Scientist: What is the target here?

Colleague: A DUF3368 domain-containing protein from *Staphylothermus marinus*; the sequence may be one domain of it. DUF means domain of unknown function.

Target sequence: MCSGNITILVYGDMLLFETINDLLSKLGFKTQYVISSKEYLVKIIKEDYSEKNTIDYAIILNSESIEEIYSYMEKAGLVITNNCIEDNNIVCIKDNDKTYVASILFSLLGIPIDELMKIVDREHRRIVLKAYTYLMYRVINNEVKRLV

Scientist: Where does the binder sit, and what does it look like at the start?

Colleague: It is a 94-residue, four-helix minibinder. Its helix 1 lies over a greasy patch that includes target I6, L27, F29, I44 and I111. Helix 2 faces target L108, L135, M136 and V139. Helix 3 sets acidic residues D49, E55 and E59 against target R122, R125 and R126, with binder L53 and F56 against L129. Helix 4 adds a few contacts near T133 and M136.

Starting binder sequence: MKRKKWKEEVFDFNARLKHMSRKEFYDELLESLVGFFKNIIVNGADEEDAEDLKEFVGENPDLLKLFEKLIDEAASDGLISSEEAREIKRFLRQ

Here is the predicted structure of the unmutated complex.
């Protein structure tokens, strides 16, 4: 099992991208980023030299096109979106708050809630709880359905 | 408490994610969330976070039931002691 750099694509939302990058820096991760017109890439760096060109997570909010979501489902390991399609690789969310969305991503990355709580402003700590609780709730519901 | 480098574990976690069952992912989330409850309530690490959690639970009655289930499961799995589980639940019920 080989771990490497983690690539996160944020589609069309510069403020969300900036929020994620800022929080990753405050958590002490080394990051690199590439900005293009609609695709904002942030890499969490483990190794400076990597042949890996895959997207691990794509965050796509407020897409006007189902085809765009399907396109990123082919490229990314997981897609976080508010345009909910039933698929194992889709994490469906209902809240577009930047801290909430970042917290969903960080829970999927395996960042302990304690560590995130240490670096967010106190006014955002309830939002972090909401996000981690939501993801737990989703996992529980899917586990029950799997037994059917 | 330990010198465990959780950031290095993030990379290992991400590498395992595609092969991880929902049960394994659930267990990782459970450990993280209940560890937080223990730290702020049992260990007293942050009274404001403990008060925020109690208020959060009070906004959503279904959340109290969910968290009690998670705490009981964590105790059954040995992540916290039975005494710690009772203390956390007592706090959340106030």

Scientist: How far can these contacts be trusted?

Colleague: They are computed, not measured: models generated the interfaces, and scoring those models gave the predicted binding effects.

Scientist: Start with L29V/E55L, on helices 2 and 3. Does the pair hurt or help the binder's binding to the target?

Colleague: It hurts, by prediction, so the baseline stays. L29 touches target L135 and M136, while V29 keeps only M136. E55 has a salt bridge with target R126, which L55 cannot form. Both changes plausibly cost something, but this candidate can't divide the blame.

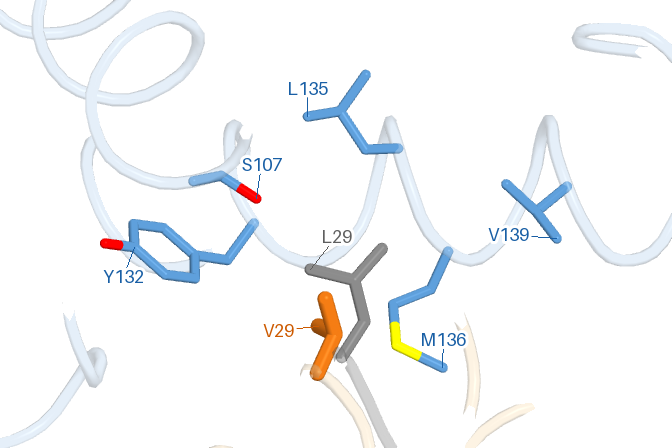
L29V in close-up, with the old side chain gray, the new one orange and target residues S107, Y132, L135, M136 and V139 blue. Each close-up shows one of several predicted models, with close polar atoms joined by dashes; only those that persist from model to model count as bonds in the text.

Scientist: Next, L33A/E55R, again on helices 2 and 3. Does it leave binding unchanged?

Colleague: No, predicted binding goes down, and the baseline stays. R55 puts a positive charge near target R126, where E55 had a salt bridge; that repulsion is a likely reason. A33 touches target M136, but nearby F25 loses L108 and L135. The two substitutions aren't separated here.

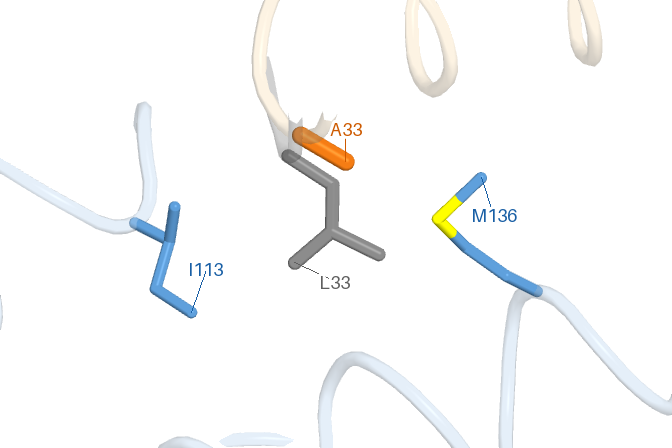
L33A in close-up, with target residues I113 and M136.

Scientist: K18R is in the loop after helix 1. Does it confer improved recognition of the target?

Colleague: No; predicted recognition is about the same, and the baseline stays. K18 has no steady contact with the target, and R18 only grazes target G77. Both side chains are positively charged, so a small effect is unsurprising.

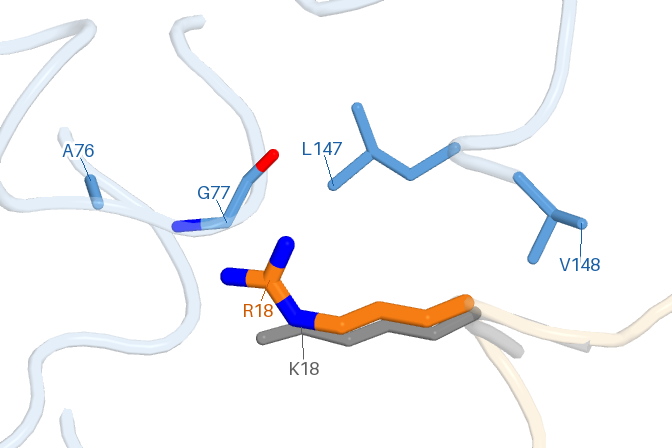
K18R in close-up, with target residues A76, G77, L147 and V148.

Scientist: What is the expected binding outcome of D12L/R22Y, on helices 1 and 2?

Colleague: Probably about unchanged binding, so the baseline stays. D12 is only marginally near target S3, and L12 has no steady contact. R22 gives up a hydrogen bond to target N142, while Y22 moves onto target K145. The new contact may offset the lost one, but the pair can't show that.

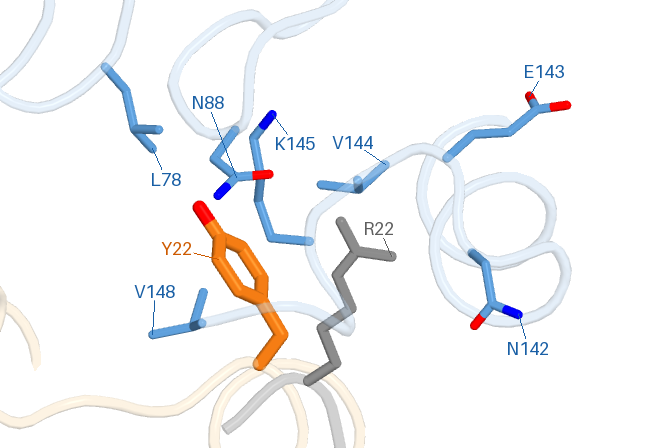
R22Y in close-up, with target residues L78, N88, N142, E143, V144, K145 and V148.

Scientist: Now L53M, on helix 3. Does it hurt or help?

Colleague: Neither, by prediction; the baseline stays. L53 rests on target L129, and M53 keeps that contact while adding R125 and R126. Both side chains are nonpolar and similar in size, which probably explains the small effect. More contacts don't bring a better prediction here.

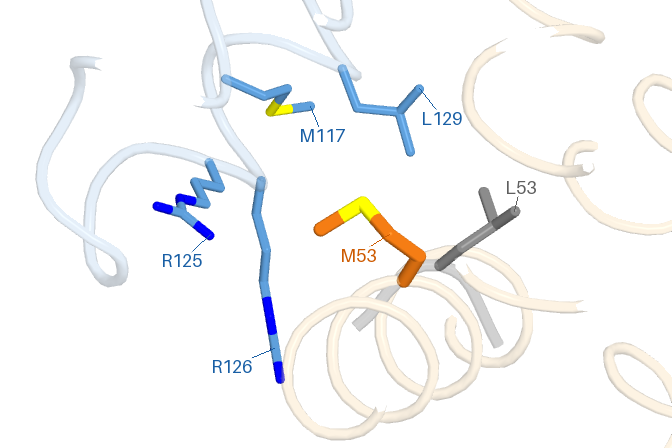
L53M in close-up, with target residues M117, R125, R126 and L129.

Scientist: Try L29V alone, on helix 2. Does it leave binding unchanged?

Colleague: No, predicted binding goes down, and the baseline stays. V29 again keeps target M136 and loses L135. The shorter side chain probably fills this greasy spot less well. So L29V is enough by itself to weaken the prediction, though what E55L added in the earlier pair remains unknown.

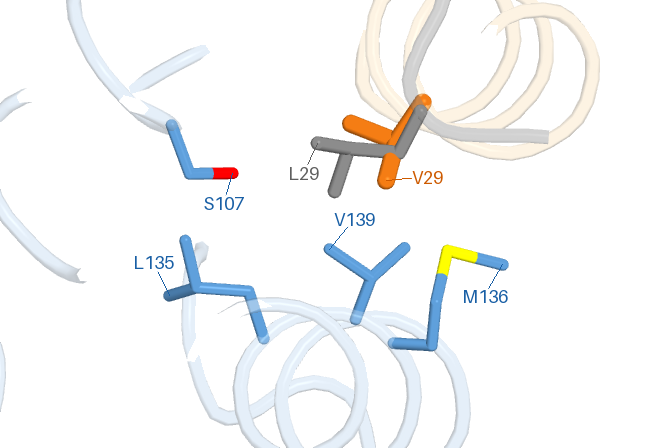
L29V as a single substitution, with target residues S107, L135, M136 and V139.

Scientist: R16Q/F36L changes helices 1 and 2. Does it confer improved recognition?

Colleague: No; recognition is predicted to be about the same, and the baseline stays. Q16 loses most of R16's contact with target M1. L36 keeps I113 and D114 but gives up M117 and L129. L36 is still nonpolar, which may be why the smaller side chain is tolerated.

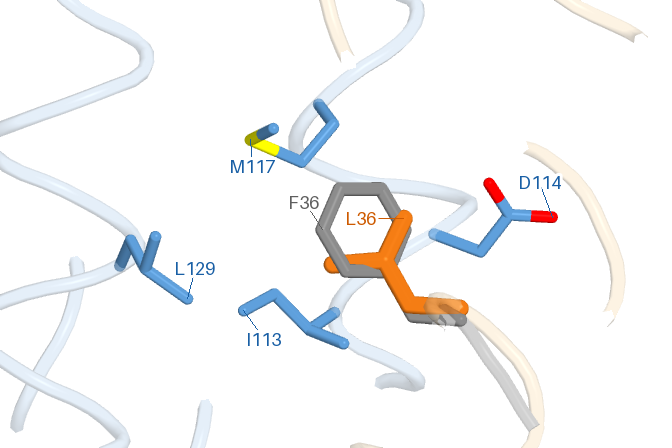
F36L in close-up, with target residues I113, D114, M117 and L129.

Scientist: What is the expected outcome of D12E, on helix 1?

Colleague: Probably about unchanged binding, with the same baseline. Both D12 and E12 stay at the margin of target S3. The charge is the same and the contact hardly differs, so there is little to move the prediction.

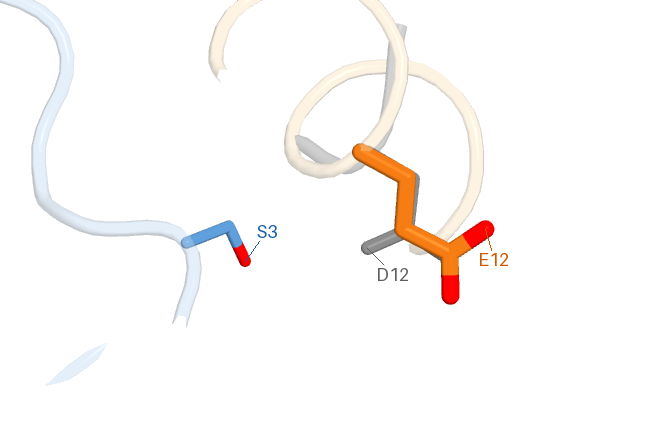
D12E in close-up, with target residue S3.

Scientist: L33S puts a small polar side chain on helix 2. Does it hurt or help?

Colleague: Neither, by prediction, and the baseline stays. L33 has only a marginal contact with target I113, and S33 has one with M136. Around it, L17, F25 and Y26 each lose a contact, while F37, D52 and L63 each gain one. That exchange may be why the result is flat.

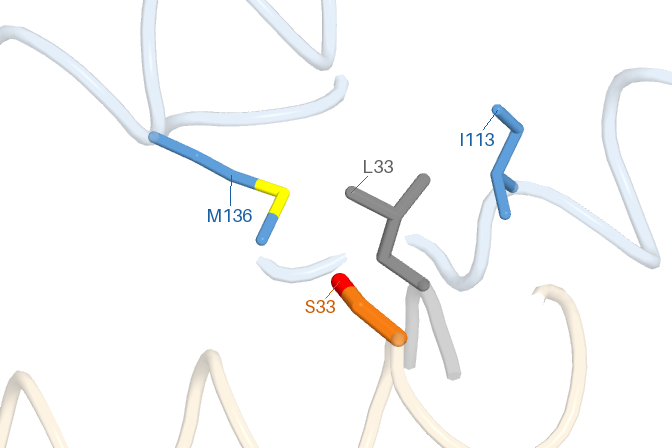
L33S in close-up, with target residues I113 and M136.

Scientist: R16M is on helix 1. Does it leave binding unchanged?

Colleague: Yes, about unchanged by prediction, so the baseline stays. R16 touches target M1, and M16 has no steady contact. W6 also loses its hydrogen bond to target E115. With R16Q in the earlier pair also giving a flat result, position 16 seems to carry little weight.

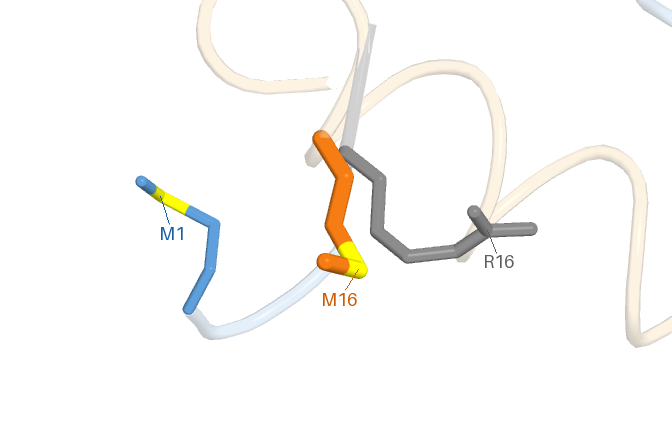
R16M in close-up, with target residue M1.

Scientist: What about L33F, which puts an aromatic ring on helix 2? Does it confer improved recognition?

Colleague: No; predicted recognition is about the same, and the baseline stays. F33 gains firm contacts with target I113, Y132, T133 and M136. But F25 loses L108 and L135, and L17 loses Y57. The larger side chain's gains are probably offset by those losses.

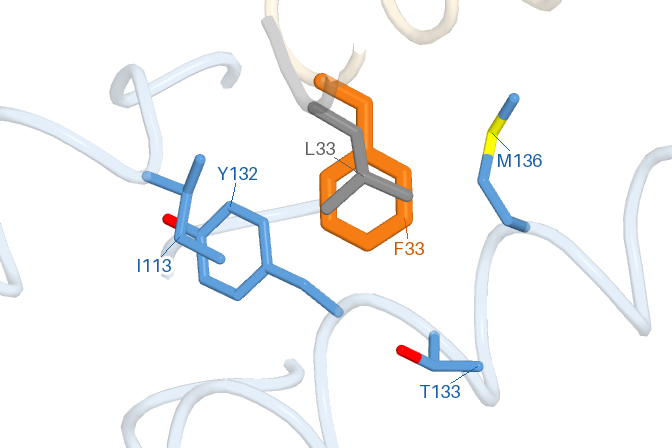
L33F in close-up, with target residues I113, Y132, T133 and M136.

Scientist: L17F/K69R changes helices 1 and 4. What is the expected binding outcome?

Colleague: Probably improved binding, so this candidate becomes the baseline. L17 sits on target Y57; F17 reaches L78, R146 and L147 instead. The larger aromatic side chain probably covers more of that surface. Position 69 stays marginal to target I140 and keeps its positive charge, so the contacts point towards F17, but the two weren't tested apart. The gain comes even though W6 loses its hydrogen bond to E115.

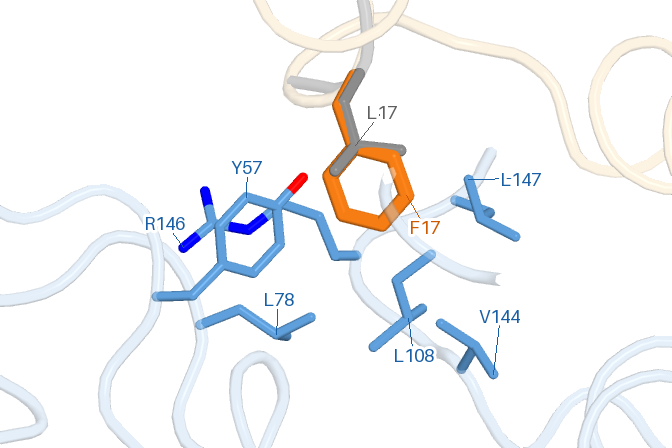
L17F in close-up, with target residues Y57, L78, L108, V144, R146 and L147.

Scientist: On that new baseline, consider L33R/R69E, on helices 2 and 4. Does it hurt or help?

Colleague: It hurts badly, by prediction, and the baseline stays with L33 and R69. L33 now touches target M136; R33 instead hydrogen-bonds to S107 and meets Y132. The binder also shifts on the target, and contacts to F29, V139 and L135 are lost. A charged side chain may suit this largely greasy area poorly, but E69 changes charge too, so the cause isn't isolated.

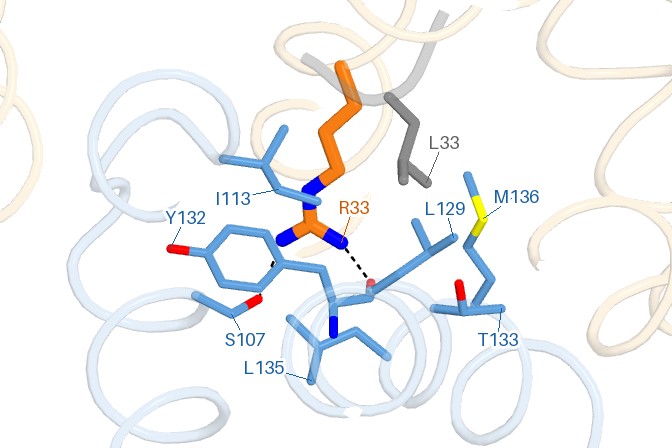
L33R in close-up, with target residues S107, I113, L129, Y132, T133, L135 and M136.

Scientist: N14V is on helix 1. Does it leave binding unchanged?

Colleague: No, predicted binding goes up, and V14 joins the baseline. N14 touches target I6 and hydrogen-bonds to Y57. V14 gives up that bond but keeps I6 and touches D56, Y57 and L109. A nonpolar side chain probably suits I6 and L109 better than a polar one.

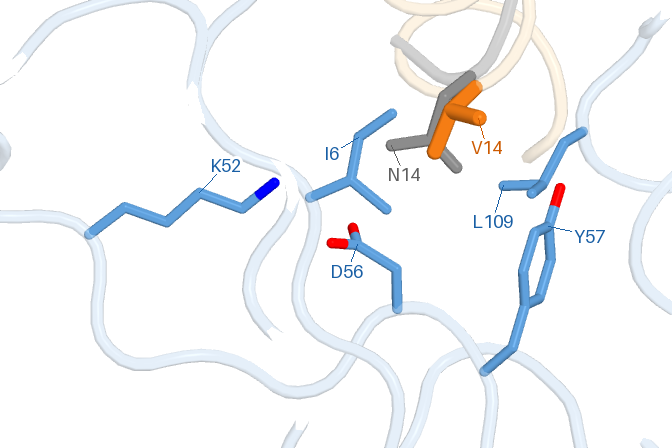
N14V in close-up, with target residues I6, K52, D56, Y57 and L109.

Scientist: And L63M, on helix 4? Does it confer improved recognition?

Colleague: No, predicted recognition worsens by a large margin, and the baseline stays. L63 is only marginally near target T133 and Y137, and M63 stays near T133 alone. Elsewhere, K7 and R22 lose hydrogen bonds to the backbone of L27 and V139. Those losses fit the direction, but the contacts don't explain why so mild a substitution costs so much.

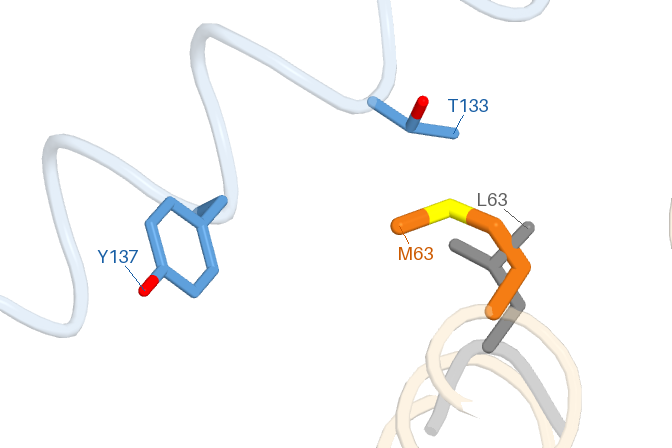
L63M in close-up, with target residues T133 and Y137.

Scientist: Which design stands at the end?

Colleague: The one carrying L17F, K69R and N14V. It is predicted to bind far better than the starting design, though whether it really binds is unknown.

Final binder sequence: MKRKKWKEEVFDFVARFKHMSRKEFYDELLESLVGFFKNIIVNGADEEDAEDLKEFVGENPDLLKLFERLIDEAASDGLISSEEAREIKRFLRQ

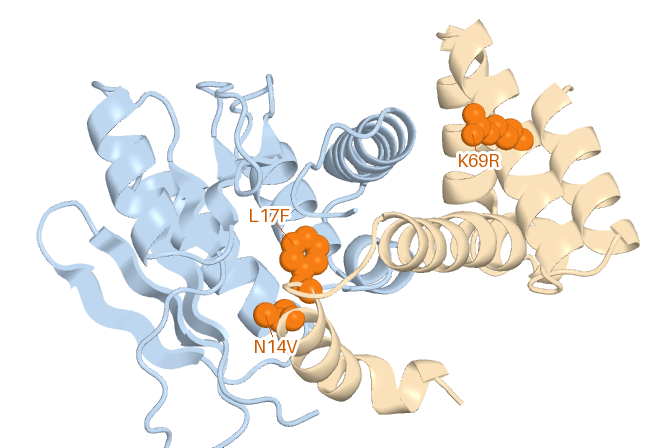
The whole final complex, with the target pale blue, the binder pale orange and the side chains that differ from the start shown as orange spheres.

Scientist: So what does this target want from a binder?

Colleague: The predictions favor a greasy helix 1. W6, V10, F11 and F13 cover the patch around target F29, I111 and L109. Position 14 favors nonpolar V over N, beside I6 and L109. Position 17 appears to favor a large aromatic, F, near L78 and L147, though K69R came with it.

Scientist: And the other helices?

Colleague: On helix 2, keep L29 at full length against L135 and M136, since V is predicted to be worse. Position 33 tolerates S or F; A and R appear only in losing pairs, so their own effects are unknown. On helix 3, the predictions suggest keeping acids facing R122, R125 and R126. Avoid a positive charge at 55, with the caution that both substitutions tried there came in pairs. L53 can become M with little change. On helix 4, leave L63 alone, even though its contacts look slight. Positions 12, 16 and 18 appear forgiving, so they offer little to gain from the changes tried.